Engineer: The surface this nanobody covers is a largely hydrophobic stretch of strands, helices and loops on a polyketide cyclase from Pseudomonadota.

The target is: MKEETTFDFNMSALRVWSLISDLRGYARWHPIYRIAGDAERGAEMDVTWLLFKGDRKMTTQMVINRLTKPQLIGWQMGVKGFLTFDERYEIEPIANGVSIHHSVECRGIIGGLVGRMMRKGLRRTMRVQDAAFLALLRRQSRLPGRSMRHHRRPIKPPPPPPGAAND

The starting binder is: QVQLQESGGGLVQAGGSLRLSCAASERLDEGYVMGWYRQAPGKEREFVATIFYSGGAVYADSVKGRFTISRDNAKNTVYLQMNSLKPEDTAVYYCAAVLILPFGAVAYWGQGTQVTVSS

A model of the two together, with the target as the first chain:
Amino acid sequence: MKEETTFDFNMSALRVWSLISDLRGYARWHPIYRIAGDAERGAEMDVTWLLFKGDRKMTTQMVINRLTKPQLIGWQMGVKGFLTFDERYEIEPIANGVSIHHSVECRGIIGGLVGRMMRKGLRRTMRVQDAAFLALLRRQSRLPGRSMRHHRRPIKPPPPPPGAAND
Amino acid sequence: QVQLQESGGGLVQAGGSLRLSCAASERLDEGYVMGWYRQAPGKEREFVATIFYSGGAVYADSVKGRFTISRDNAKNTVYLQMNSLKPEDTAVYYCAAVLILPFGAVAYWGQGTQVTVSS
């Protein structure tokens, strides 16, 4: 079972890549993940989940299983063979910027069943992630490359939209 | 941390039955999928059966019709009834609790219980 989203942005593929592939930098924008490693194909690293608006934290492992600069980054999380989630971002150049494709594929022995059960929640979580990344892109498109240090203070994840957690 | 304790393993003749139990140290809510895995000497750990909080179950093909997984949510315990046992069922059986996260999962494992099926 696979969930996907797509959105466009007027920015070069290399610039978008520099933001999405900066895994340690997720702490400054990502609403859910804190990642303790650098993007290298095959790398295994800790990811810390901020649950219930940060009231609970859970640390798991992720493995970078796709890395093709500046087009594709992806990773796998979960319990291999049983229940895994393959998350990826694909950056496609278009006439006025890029098209950003975000997907999560649920796999394993119970992957189909869990994916169907959680479909609404997966879509909701992807929308929250996409909104946060789009907000980052907007901030970065207003700033020349040098001023990133001035605006790269650690930031709290944005709150979920009202009503999102009631499903 | 969730801690799991298996019991009920032992030596049994082929065609016999055993019932495994796995008690969790704390209440496991709807986010947890409980299950059994097994590992024979020199082999990788393999899936046996899993059960959702609602009672839905999934089995490996090799045990369908012979094994039944069940769950007592009030006692935080999962059971594996193993009937028509065969020598190839000989393994260390591990209980697992798998917490389902958005885009992730975390497994907690018991220490294992030996099941030996003699011919």

Analyst: Numbering is sequential along each chain, not by an antibody scheme. All structures and outcomes here are computed, not measured. Each round changes the template, the best binder so far, and only an improvement replaces it.

Engineer: Round one is F52Y/I100V. Binder F52, in CDR2, touches target L113, V114 and M117; I100, in CDR3, touches target L83 and M118. Better or worse binding?

Analyst: Far worse, by prediction. No reliable pose emerges, so contacts cannot explain the loss.

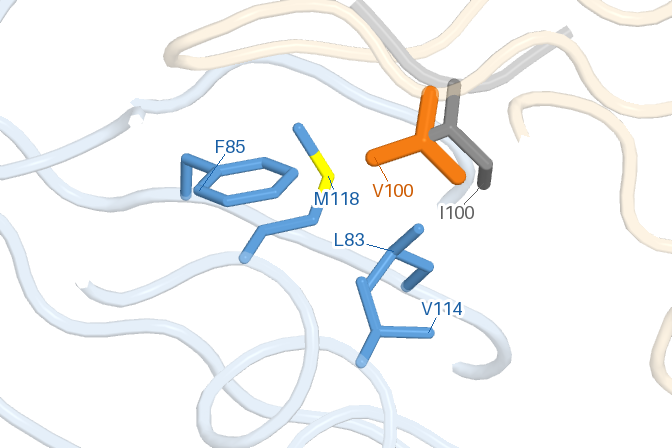
I100V is shown with the old side chain gray, the new one orange, and target L83, V114 and M118 blue. Here and below, any dashes link polar atoms that lie close in one sampled model; the text follows the consensus of the predictions, so the two can differ.

Engineer: Binder G31 has no steady contact, and G104 grazes target W49, M77, G78 and F85. Is binding looser after G31N/G104S?

Analyst: No, it is predicted to be tighter, and this becomes the template. S104 rests against target W49 and hydrogen-bonds to the G78 backbone, while N31 finds no steady partner. Serine may anchor the loop, though its effect is not isolated.

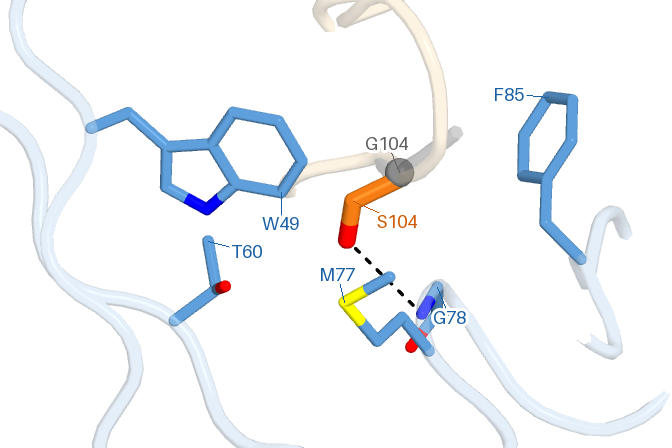
G104S appears beside target W49, M77 and G78.

Engineer: Binder F52 now also touches target I110, and A105 meets target L83. Does F52V/A105H damage the interface?

Analyst: Yes, predicted binding suffers badly. H105 hydrogen-bonds to the target's L83 backbone, but V52 loses target I110 and V114, and S104 loses its hydrogen bond. Valine may cover too little, or histidine may displace the loop.

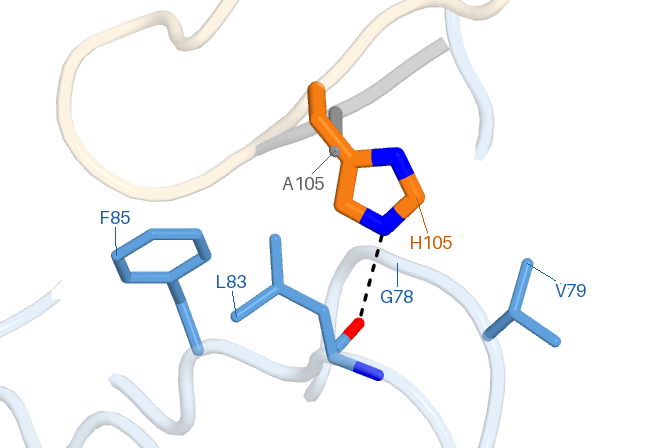
A105H appears with target G78, V79 and L83.

Engineer: A105I/V106W replaces that same alanine and a valine that skims target M58, T60 and V79. Keep or toss?

Analyst: Toss; modelled binding worsens. I105 and W106 add packing and hydrogen bonds around target T59 and T60, but binder P102 leaves target W49 and S104's bond disappears. The extra bulk probably shifts CDR3.

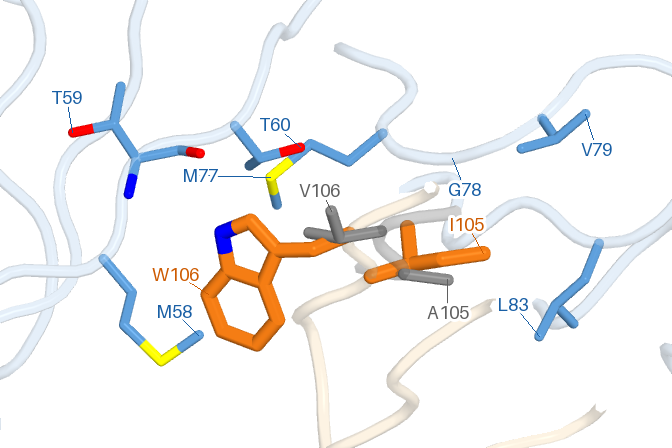
A105I/V106W appears with target M58, T59, T60 and L83.

Engineer: Binder P102 touches target W49, while F103 sits among target F85, E87, V104, L122, T125, M126 and Q129. Does P102M/F103R bind better or worse?

Analyst: Far better in the prediction, making it the new template. M102 touches target T125. R103 forms a salt bridge with target E87 and hydrogen-bonds to T125 and Q129. Arginine plausibly satisfies polar groups that phenylalanine could only cover, although both changes arrive together.

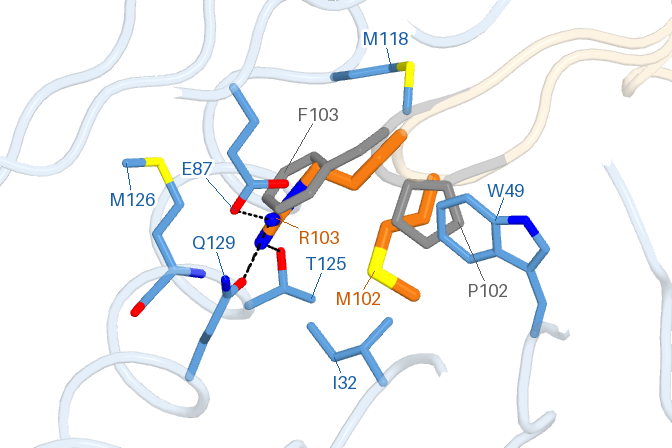
P102M/F103R appears with target W49, E87, T125 and Q129.

Engineer: T50Q/R103S replaces that arginine and a threonine lying against target F82. Is the target held less tightly?

Analyst: Yes, the computed hold is far weaker. The binder has no dependable placement, leaving no contacts to interpret.

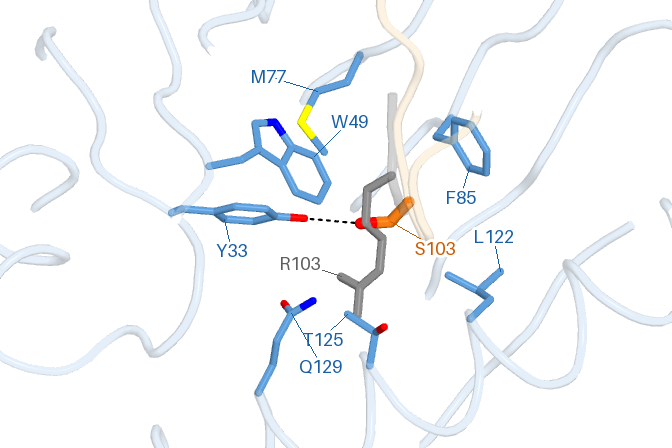
R103S appears with target W49, T125 and Q129.

Engineer: Binder L101 touches target M58, and R103 pairs with target E87. Does L101V/R103I hurt?

Analyst: Yes, binding is expected to suffer greatly. Both new residues find hydrophobic partners, including target W49, but isoleucine makes none of arginine's polar bonds. Packing apparently cannot compensate.

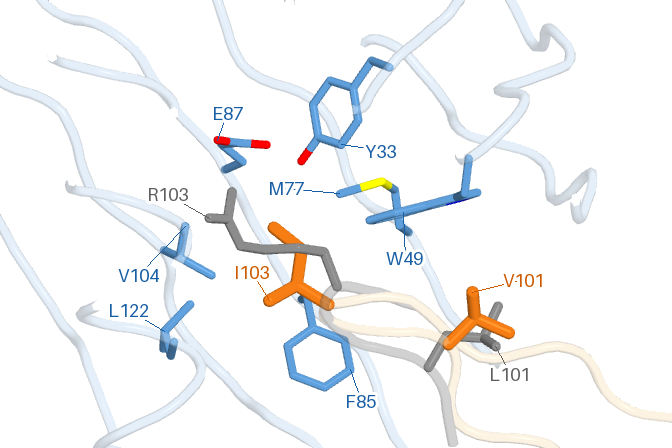
L101V/R103I appears with target W49, M77, F85 and E87.

Engineer: V98I/R103M changes a valine on target F82 and the salt-bridging arginine. Keep or toss?

Analyst: Toss; predicted binding falls sharply. I98 still touches target F82. M103 reaches target E87 but carries no charge, so the missing salt bridge is a likely cause.

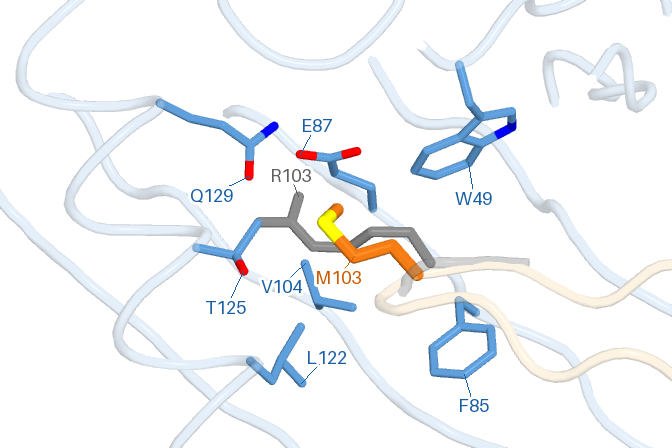
R103M appears with target W49, E87 and Q129.

Engineer: Binder M102 touches target T125, and A107 touches target V79. Is M102P/A107R better or worse than the template?

Analyst: Better, as modelled, so both changes carry forward. P102 returns to target W49, and R107 stays on target V79. Proline may stiffen the loop, but the contacts do not reveal which change helps.

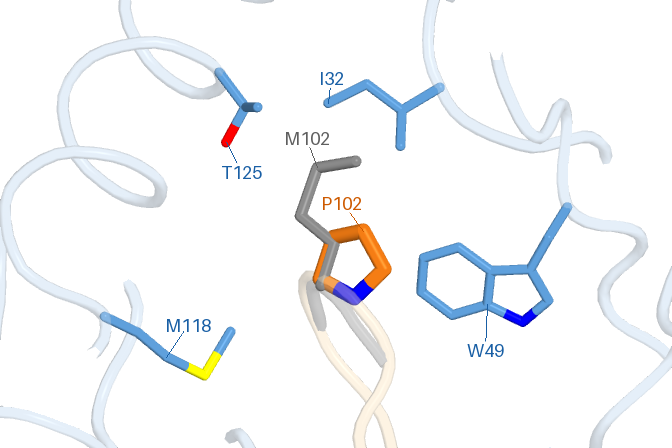
M102P appears with target W49, M118 and T125.

Engineer: Binder V58 brushes target I109, I110 and L113; S104 touches target W49 and M77 and bonds to G78. Does V58T/S104N loosen binding?

Analyst: Yes, it is predicted to be weaker. N104 keeps serine's contacts and adds a hydrogen bond to target T60, while T58 only grazes target I109. Binder V106 takes over target M58 from L101. These contacts offer no clear explanation.

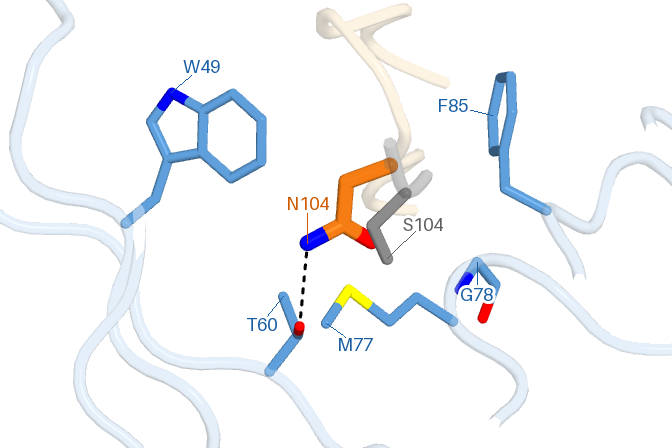
S104N appears with target W49, T60 and G78.

Engineer: P102L/R103M replaces the proline on target W49 and the arginine bonded to target E87, T125 and Q129. Is that damaging?

Analyst: Yes, computed binding suffers. L102 lies against target M118 and T125 instead. M103 fills the pocket without polar bonds, again suggesting that filling it is not enough.

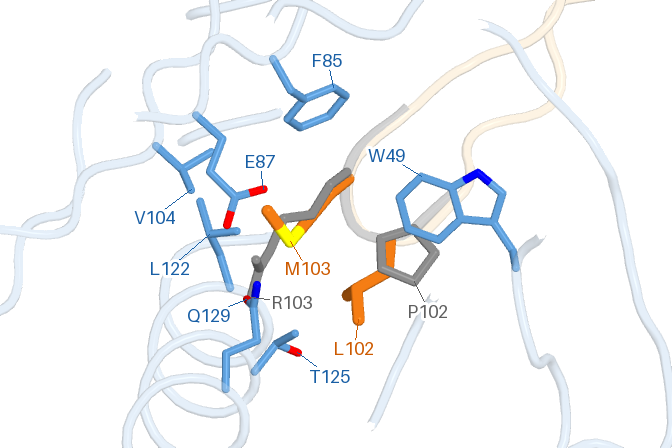
P102L/R103M appears with target W49, E87 and T125.

Engineer: S104G/Y108F changes the serine bonded to target G78 and a tyrosine just reaching target M58. Keep or toss?

Analyst: Either; predicted binding is about the same, so the template stays. G104 makes only glancing contacts, and F108 has no steady one. Serine's hydrogen bond seems dispensable in this setting.

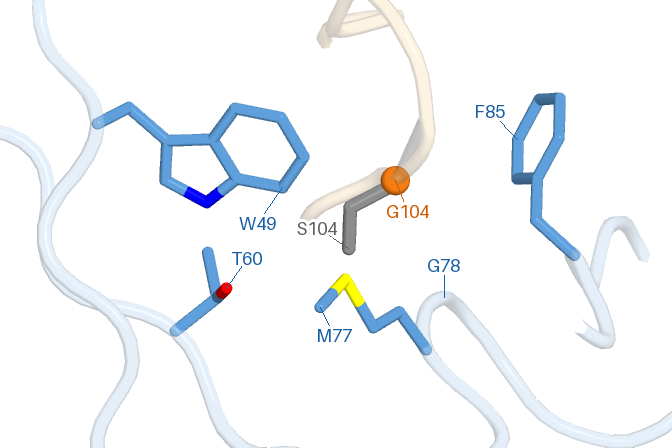
S104G appears with target W49, M77 and G78.

Engineer: With binder T50 on target F82 and R103 paired with target E87, does T50M/R103W bind better or worse?

Analyst: Far worse, by prediction. M50 keeps target F82. W103 packs widely and even hydrogen-bonds to target E87, but a neutral ring is probably a poor substitute for a positive charge there.

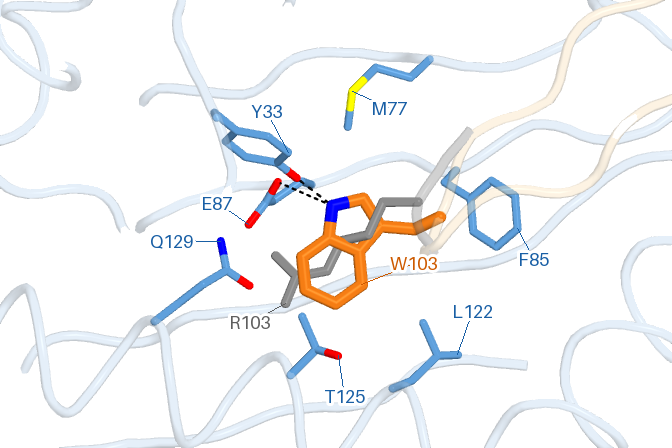
R103W appears with target Y33, F85 and E87.

Engineer: R103G/R107K replaces the arginines at target E87 and V79, respectively. Is binding less tight?

Analyst: Yes, far less in the model. K107 retains target V79, while G103 scarcely meets the pocket walls. The vacated pocket and lost polar bonds are the likely cost.

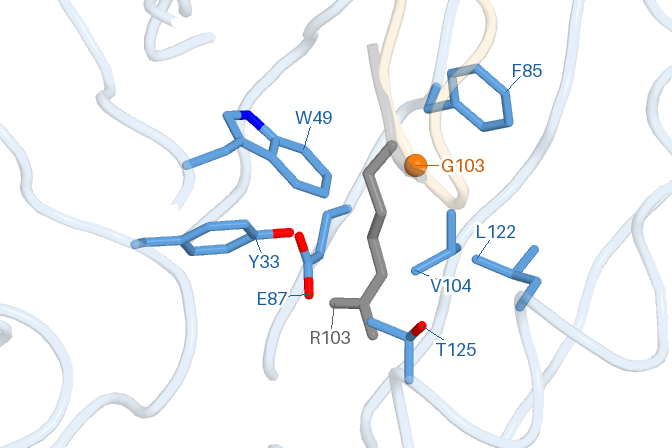
R103G appears with target W49, E87 and L122.

Engineer: Binder I100 nestles against target L83, V114 and M118, and S104 against target W49 and M77. Does I100W/S104K harm the interface?

Analyst: Yes, predicted binding suffers severely, and no trustworthy pose remains. The larger side chains may not fit, but there are no contacts to confirm that.

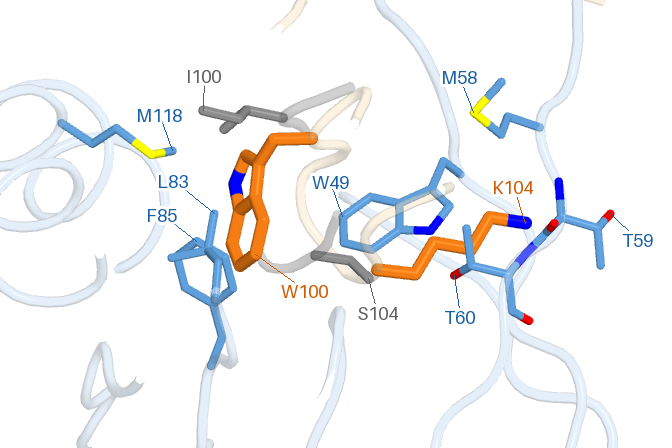
I100W/S104K is laid onto the template's pose beside target W49, L83 and M118.

Engineer: R103K/S104F changes the residues bonded to target E87 and G78. Keep or toss?

Analyst: Toss; expected binding worsens. K103 keeps the salt bridge and hydrogen-bonds to target Y33 and Q129, but no longer to T125. F104 lies on target W49, M58 and T60 without the G78 bond. Lysine's different bonding or phenylalanine's bulk could be responsible.

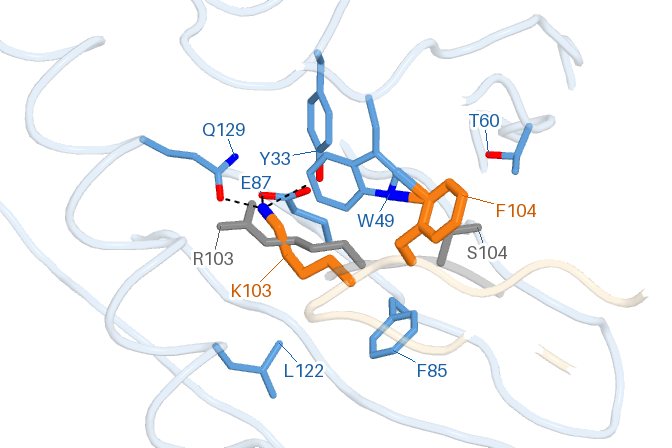
R103K/S104F appears with target Y33, W49, E87 and Q129.

Engineer: Which design ranks highest overall?

Analyst: The round nine template, carrying G31N/F103R/G104S/A107R. It is predicted to bind far better than the start, with a confidently modelled interface.

Its sequence is: QVQLQESGGGLVQAGGSLRLSCAASERLDENYVMGWYRQAPGKEREFVATIFYSGGAVYADSVKGRFTISRDNAKNTVYLQMNSLKPEDTAVYYCAAVLILPRSAVRYWGQGTQVTVSS

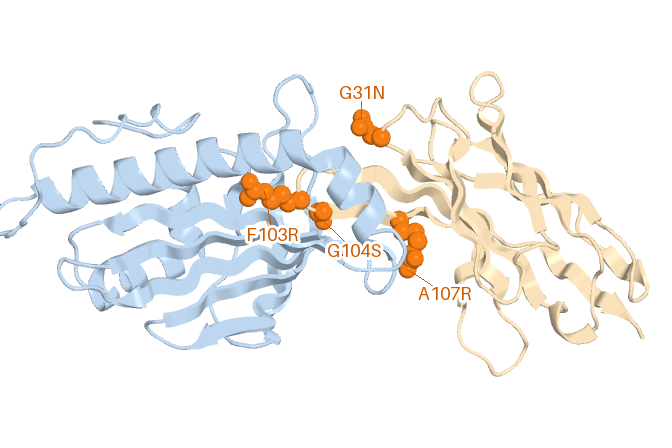
The whole complex shows the target pale blue, the binder pale orange, and side chains that differ from the start as orange spheres.

Engineer: So what does this target want from a binder?

Analyst: The predictions favor arginine at binder position 103, packing against target W49, V104 and L122 while bonding to E87, T125 and Q129. Every variant replacing it ranks lower, though each also carries a second change.

Around it they favor hydrophobic cover: binder F47, T50 and V98 on target F82, aromatic F52 on target I110, L113, V114 and M117, and I100 on target L83, V114 and M118. Binder L101 and P102 cover target W49, and R107 rests on target V79. Small residues appear to suit the loop between them, with serine or glycine at 104 and alanine at 105.

They disfavor variants with a neutral residue at 103, added bulk at 104 through 106, or the tested replacements of F52 and I100. Extra contacts alone do not ensure better predicted binding.